A tryptophan on a helix near the target's C-terminus is the most distinctive residue of this site, which also includes leucines, a methionine and an arginine. The target is a CheW-like domain-containing protein from Halomonas, possibly just one domain of it.

Target sequence: MATVALVAFEVGSTPYALDARFVHTMAHTPNVSRQIRANALLMAPAVGRLPSHWLTLKDAHGAWQLGVAGNVHLTTLAATQLHPLPPLLKARTHPALCGIGWREDQTPCLLLDGAKLAYPEALTWLSSSDLTAEP

Starting nanobody: QVQLQESGGGLVQAGGSLRLSCAASGNVSSIGKIGWYRQAPGKEREFVAGIEGGSTVYADSVKGRFTISRDNAKNTVYLQMNSLKPEDTAVYYCAARLRRTGDIYWGQGTQVTVSS

Folding the sequences together gives this model.
Amino acid sequence: MATVALVAFEVGSTPYALDARFVHTMAHTPNVSRQIRANALLMAPAVGRLPSHWLTLKDAHGAWQLGVAGNVHLTTLAATQLHPLPPLLKARTHPALCGIGWREDQTPCLLLDGAKLAYPEALTWLSSSDLTAEP
Amino acid sequence: QVQLQESGGGLVQAGGSLRLSCAASGNVSSIGKIGWYRQAPGKEREFVAGIEGGSTVYADSVKGRFTISRDNAKNTVYLQMNSLKPEDTAVYYCAARLRRTGDIYWGQGTQVTVSS
């Protein structure tokens, strides 16, 4: 594979990217109950504003939506720009984090493996408006 | 802006006890939900216990062994963990959600290791 098409977005000041093949739709409003903001999923700082885009993804239980704020765009990286995640960083990060995308003249982006990215059912209590804890 | 700082983790033998603390600072009056999650190596994050107002919720795996409590004067939430088992070994994270915005904040985590 010479190049990879990615959906790129920022969570706080940290850039992330996800193979575009895993993003089924992108909308400005969510339409499923299985939804979560990217900062909550990735344990990143809150940005104090509502998500501007909702990415539709799928997991073993069906469709779910990831809310992202700020800049969301398509980009392409060459295979030579993709690098494995350093072992120490991997030990304390989301399991779907799989690598680093090196971008010339830009902050490197953190790569997410869309096959490992799933709705975090354990976080339903924290992310819902109702008091519910369903492990 | 809310900051969460966990403490109280460590090494303990099975059957032992630990108390975790989560000190909140910043805009703490806006916190509506606060609680504990844990993550063992190679596993997904797991809900442990939470508090919203006067209501508490526990994962089935910890009911009867763990107790969550809140000291509003100190802006601190505690997790008393009794009868610890090797399967309780994980990094424990404090998490909070703001009432009006739904913003979620995480602590940096504290390691709990239960040896047999």

Residues are numbered sequentially along each chain, without an antibody scheme. Every structure and binding outcome here was computed, and none was measured.

At the start, the binder's framework and CDR3 lay against target Met43, Leu123 and Leu126, while binder Lys33 and Phe47 met the tryptophan, Trp125. Each design was made from, and compared with, the baseline, meaning the best design up to that point.

## Design 1: Gly50Trp

Binder Gly50, in CDR2, only grazed target Trp125. With tryptophan there, the nanobody was a poorer predicted binder, and the baseline stood. The variant could not be placed reliably on the target, perhaps because the indole crowded Trp125.

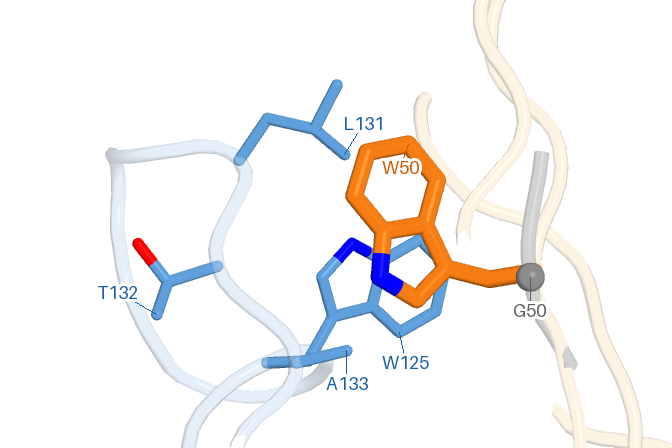
Gly50Trp overlaid on the earlier pose near target Trp125 and Leu131, with the old residue gray, the new one orange and target residues blue. Only one of the repeated predictions is pictured each time, with dashes for its possible hydrogen bonds; some don't hold up in repeat predictions, and the text doesn't count them.

## Design 2: Gly102Asp

In the binder's CDR3, Gly102 lightly touched target Arg37. Aspartate made it neither a better nor a poorer predicted binder and was not kept. Despite the opposite charges, no salt bridge formed. Binder Val57 gained contact with target Trp125, while Ala95 and Trp106 lost target Leu126.

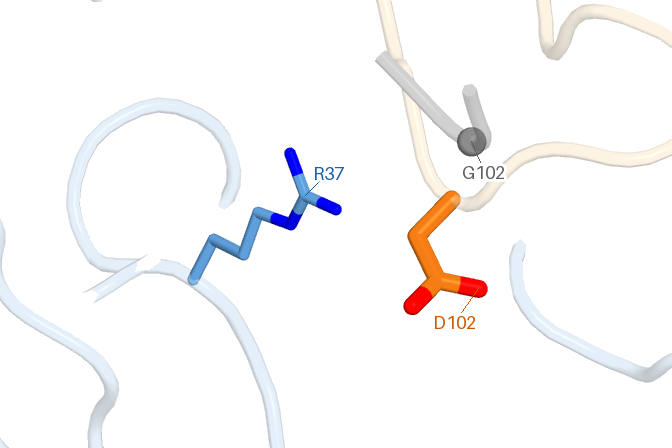
Gly102Asp beside target Arg37.

## Design 3: Tyr105Trp

Binder Tyr105, late in CDR3, rested on target Ala46. The tryptophan variant was a poorer predicted binder and was dropped. Its placement was uncertain; the larger ring system may have fitted badly against this target loop.

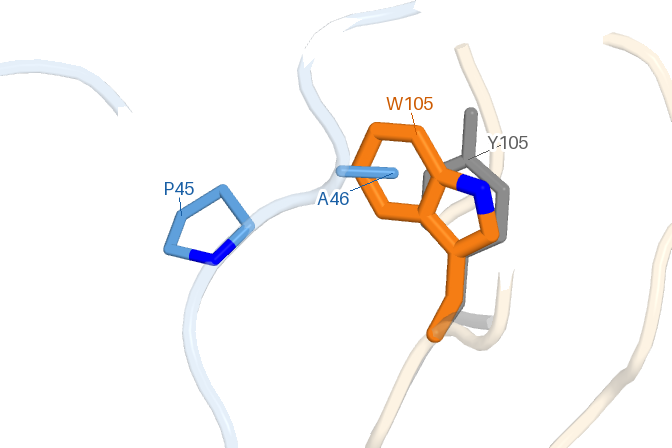
Tyr105Trp overlaid on the earlier pose, near target Pro45 and Ala46.

## Design 4: Glu52Ser

Glu52, in the binder's CDR2, leaned on target Leu131. Serine gave a better predicted binder, which became the baseline. It only brushed target Trp125, Leu131 and Thr132, and binder Lys33 lost contact with target Leu126. With no firm contact added, the benefit may have come from removing a long, charged side chain from largely nonpolar surroundings.

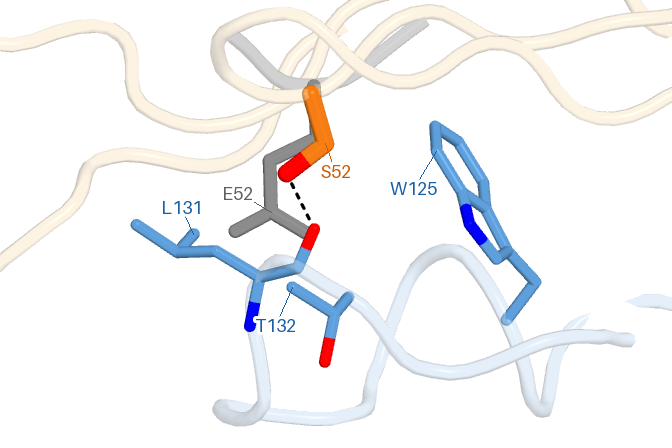
Glu52Ser among target Trp125, Leu131 and Thr132.

## Design 5: Gly32Trp/Ile104Leu

Binder Gly32, in CDR1, skimmed target Leu131. Ile104, in CDR3, sat against target Ala40 and Leu126 and hydrogen-bonded through its backbone to Asn39. Together the mutations made a far poorer predicted binder, and both were discarded. No dependable complex emerged. Either the bulk at 32 or the shifted branch point at 104 could have been responsible.

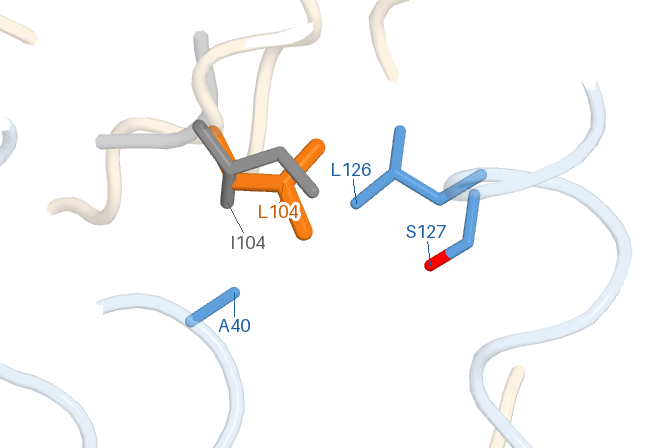
Ile104Leu with target Ala40, Leu126 and Ser127.

## Design 6: Val28Thr/Arg97Val

Binder Val28, in CDR1, had no lasting target contact. Arg97, in CDR3, lay along target Leu126, Ser127 and Ser129 and hydrogen-bonded to the backbone of Ser127 and Ser128. This pair was a poorer predicted binder and was not carried forward. Thr28 stayed off the target, while Val97 touched Leu126 and Leu131 without hydrogen bonding. Binder Lys33 and Trp106 also lost their bonds to target Ser128 and Ala40, respectively. Valine may have disturbed the fit, though it was not tested alone.

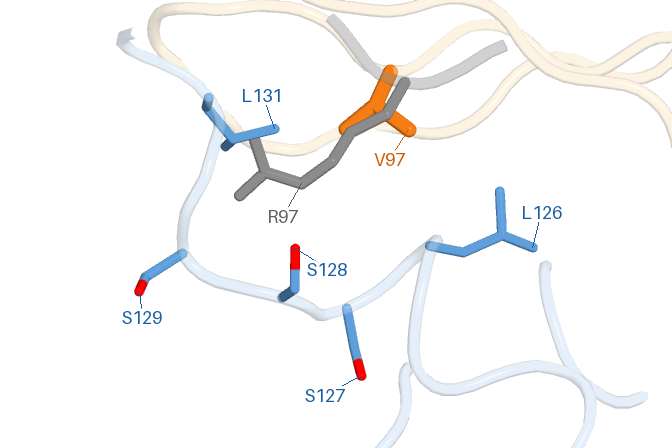
Arg97Val along target Leu126 to Ser129 and Leu131.

## Design 7: Thr101Ser

Binder Thr101, in CDR3, hydrogen-bonded through its backbone to target Arg37. The serine variant was about as good a predicted binder, so threonine stayed. The bond survived, as expected of a main-chain contact, and the methyl group apparently mattered little.

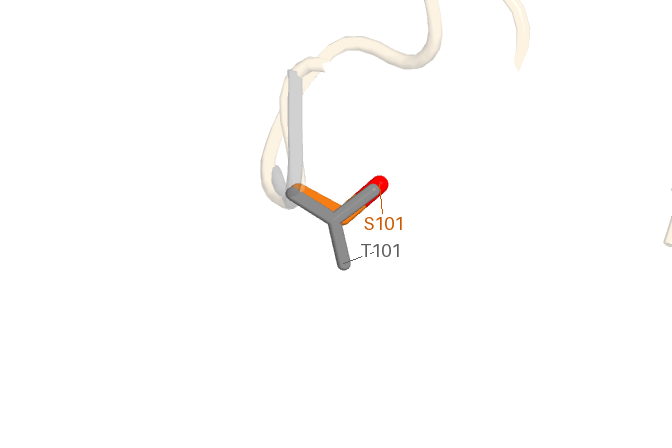
Thr101Ser, with no target residue close enough to be drawn.

## Design 8: Gly50Ala

Binder Gly50, at the edge of target Trp125, received a single methyl group. The result was a far poorer predicted binder, and glycine was retained. The complex could not be modelled with confidence. Since alanine fared badly as well as tryptophan, the position may lack room for any side chain or need a backbone shape that favors glycine.

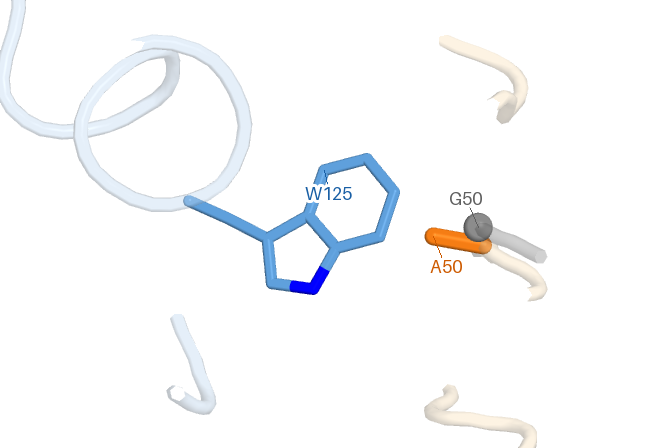
Gly50Ala next to target Trp125.

## Design 9: Gly50Leu/Tyr105Leu

Leucines replaced binder Gly50, near target Trp125, and Tyr105, which lay on target Ala46. A far poorer predicted binder resulted, leaving the baseline unchanged. Its position on the target was unresolved. Losing Gly50 would fit the earlier results, but the share of Leu105 could not be separated.

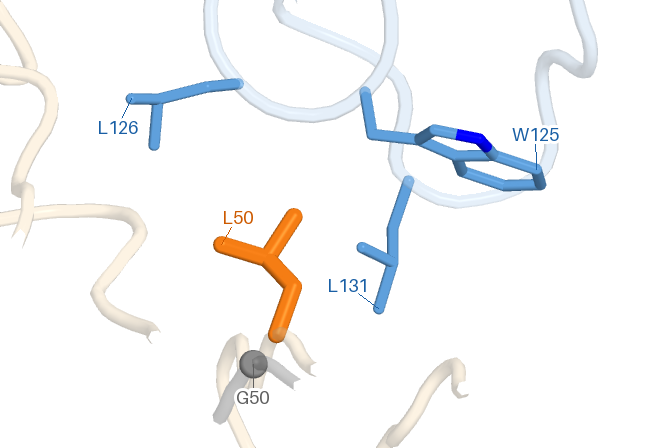
Gly50Leu with target Trp125, Leu126 and Leu131.

## Design 10: Asp103Ser

Binder Asp103, in CDR3, formed a salt bridge with target Arg37 and touched Ala46. Serine made the nanobody a far poorer predicted binder and was rejected. No trustworthy placement was found. A short, neutral hydroxyl cannot replace a carboxylate's charge pairing, so the bridge had probably helped anchor the loop.

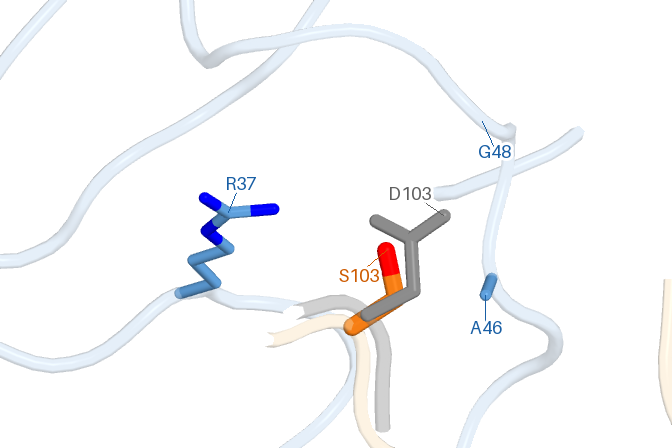
Asp103Ser overlaid on the earlier pose, near target Arg37, Ala46 and Gly48.

## Design 11: Lys33Ser

Lys33, in the binder's CDR1, hydrogen-bonded to the backbone of target Trp125 and Ser128 and lay against Trp125 and Leu131. Shortening it to serine produced a far poorer predicted binder, so lysine remained. The variant had no well-defined bound arrangement. Lysine probably suited this spot because its hydrocarbon stem could cover the indole while its amine reached carbonyls at the helix end.

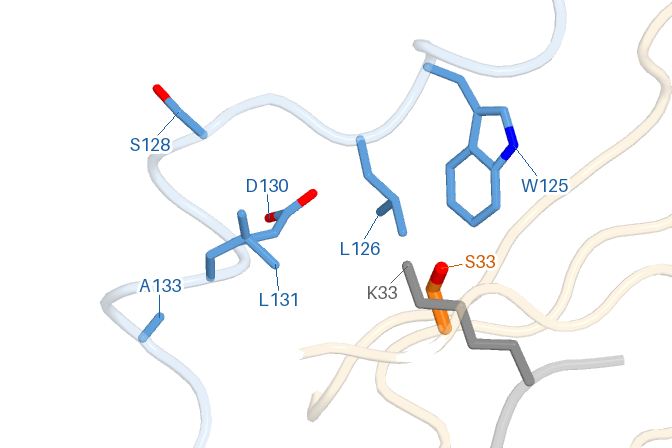
Lys33Ser with target Trp125, Leu126, Ser128, Asp130 and Leu131.

## Design 12: Gly53Arg/Gly102Asp

Binder Gly53, in CDR2, made no steady target contact, and Gly102 grazed target Arg37. The double mutant was a comparable predicted binder and did not replace the baseline. Arg53 touched target Ala133 and bonded to its backbone, and Asp102 now formed a salt bridge with Arg37. However, binder Thr101 lost its bond to that arginine and Ala95 lost target Leu126, so gains and losses may have cancelled.

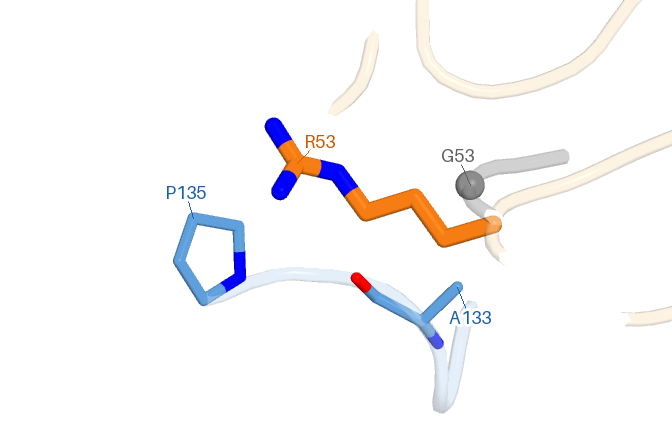
Gly53Arg near target Ala133 and Pro135.

## Design 13: Tyr105Gln

Binder Tyr105, resting on target Ala46, was exchanged for glutamine. This was no better or poorer as a predicted binder, and tyrosine stayed. Gln105 made only faint contact with Ala46. The ring thus seemed dispensable, although the bulkier tryptophan had been unfavorable.

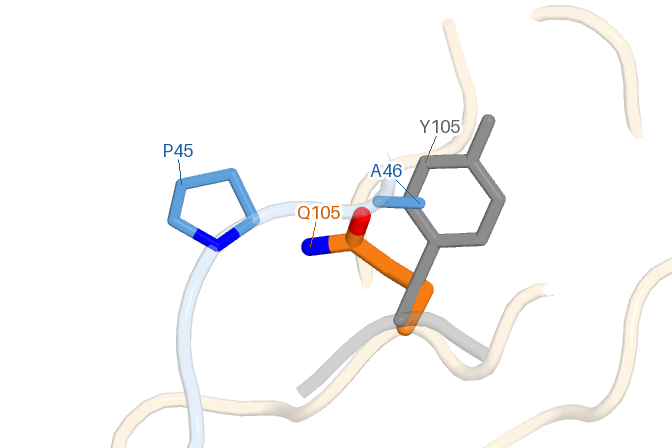
Tyr105Gln beside target Pro45 and Ala46.

## Design 14: Gly35Ala/Gly102Asp

Binder Gly35, in CDR1, had no consistent target contact, while Gly102 just reached target Arg37. The combination was a better predicted binder, and both mutations entered the baseline. Ala35 and Ser52 settled against target Trp125, and Asp102 formed a salt bridge with Arg37, which lost its bond to binder Thr101. Asp102 had brought no clear gain before, suggesting that the new methyl helped by filling space beside the indole, but Ala35 was never tested alone.

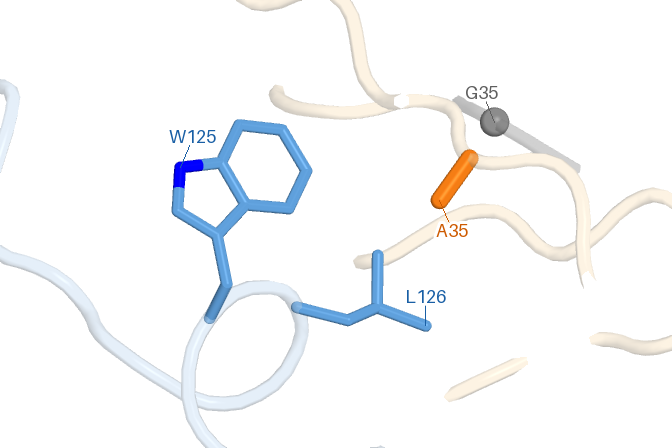
Gly35Ala with target Trp125 and Leu126.

## Design 15: Arg97Gly

Binder Arg97 ran along target Leu126 to Ser129 and hydrogen-bonded to the backbone of Ser127. Removing its side chain gave a better predicted binder and a new baseline. Gly97 hardly touched Leu126, but binder Asp102 gained closer packing with target Arg37. Contacts alone did not explain the gain. Glycine may have let CDR3 settle in a way that neither arginine nor the branched valine allowed.

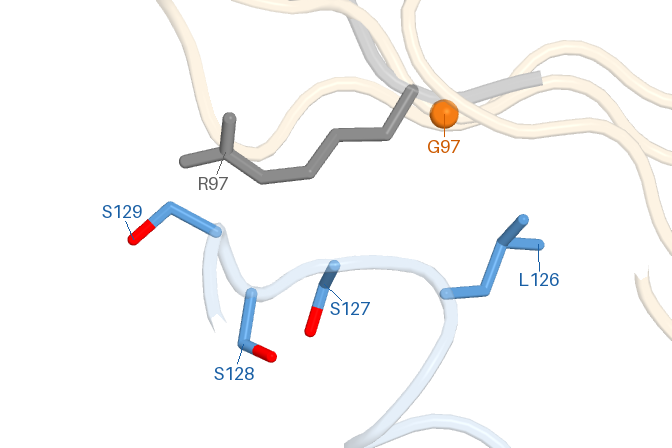
Arg97Gly along target Leu126, Ser127, Ser128 and Ser129.

## Design 16: Ser55Lys/Asp103Trp

Binder Ser55, in CDR2, had no stable target contact, whereas Asp103 was salt-bridged to target Arg37. With both replaced, the design was a poorer predicted binder and was set aside. Lys55 brushed target Thr132. Trp103 lay against Arg37 without the charge pairing, and binder Asp102 lost its packing there. The missing carboxylate was the likelier cause, in line with Asp103Ser, although Lys55 may have contributed.

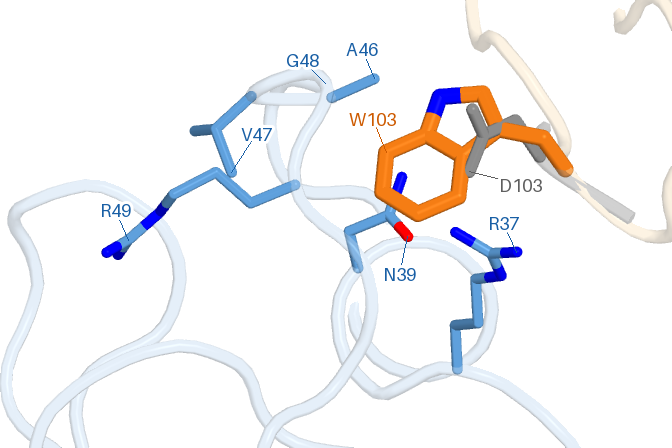
Asp103Trp with target Arg37, Asn39, Ala46 and Arg49.

## Design 17: Asp102Asn

Binder Asp102 pressed against target Arg37 and formed a salt bridge with it. Its neutral counterpart, asparagine, yielded a poorer predicted binder, so aspartate was kept. Asn102 only grazed target Arg37 and Ser127. Because the side chains are similar in size, the charge probably mattered in this baseline, even though introducing it had earlier made little difference.

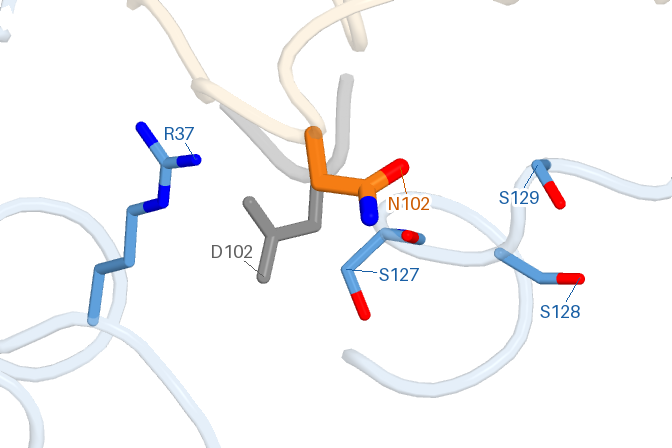
Asp102Asn near target Arg37 and Ser127 to Ser129.

## Design 18: Ile51Met/Ser52Phe

In the binder's CDR2, Ile51 touched target Trp125 lightly and Ser52 sat against it. The mutated pair was a poorer predicted binder, and the baseline held. Met51 kept the faint contact, while Phe52 met target Leu131 instead of Trp125, as the original glutamate had. This suggested that a small residue fits best at 52, though the effect of Met51 was not isolated.

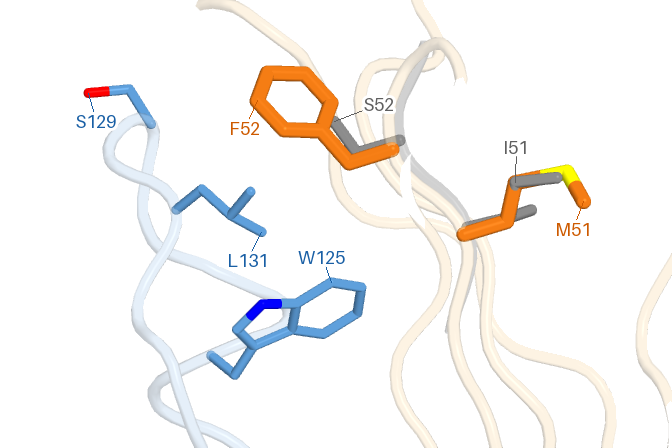
Ile51Met/Ser52Phe with target Trp125, Ser129 and Leu131.

## What the predictions favor

The best design overall was design 15, carrying Gly35Ala/Glu52Ser/Arg97Gly/Gly102Asp. It was a far better predicted binder than the starting nanobody, with moderate confidence in its modelled interface.

Final sequence: QVQLQESGGGLVQAGGSLRLSCAASGNVSSIGKIAWYRQAPGKEREFVAGISGGSTVYADSVKGRFTISRDNAKNTVYLQMNSLKPEDTAVYYCAAGLRRTDDIYWGQGTQVTVSS

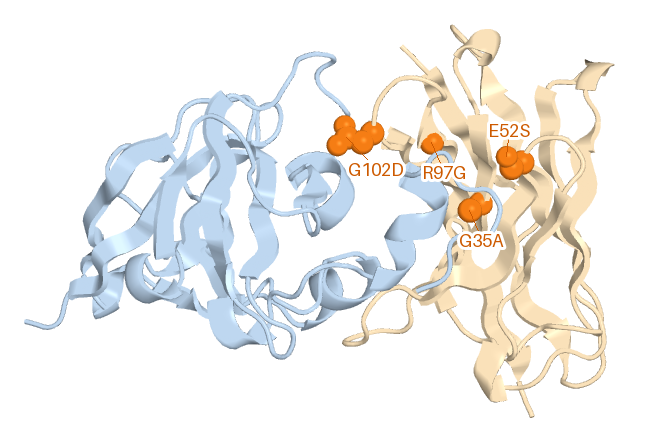
The whole final complex, with the target pale blue, the binder pale orange and side chains that differ from the start as orange spheres.

Around target Trp125, the predictions favored the long, amine-tipped binder Lys33, which finally bonded to the backbone of target Trp125, Ser128 and Asp130, with small residues nearby: glycine at binder position 50, serine at 52 and probably alanine at 35, although its contact did not persist in the final model. At target Arg37 they favored negative charge, from binder Asp103 and Asp102, together with glycine at 97 in the same loop.

Binder Tyr37, Arg45, Tyr93, Ile104 and Trp106 covered the hydrophobic patch of target Ala40, Met43, Leu123 and Leu126 and supplied hydrogen bonds involving the backbone. These contacts argue for keeping them, though none was tested singly. Binder position 101 tolerated serine, and 105 tolerated glutamine. The predictions disfavored adding a side chain at 50, shortening Lys33, removing either carboxylate facing target Arg37 and placing tryptophan at 105. Less certainly, they also counted against bulk at 32 or 52, valine at 97 and leucine at 104.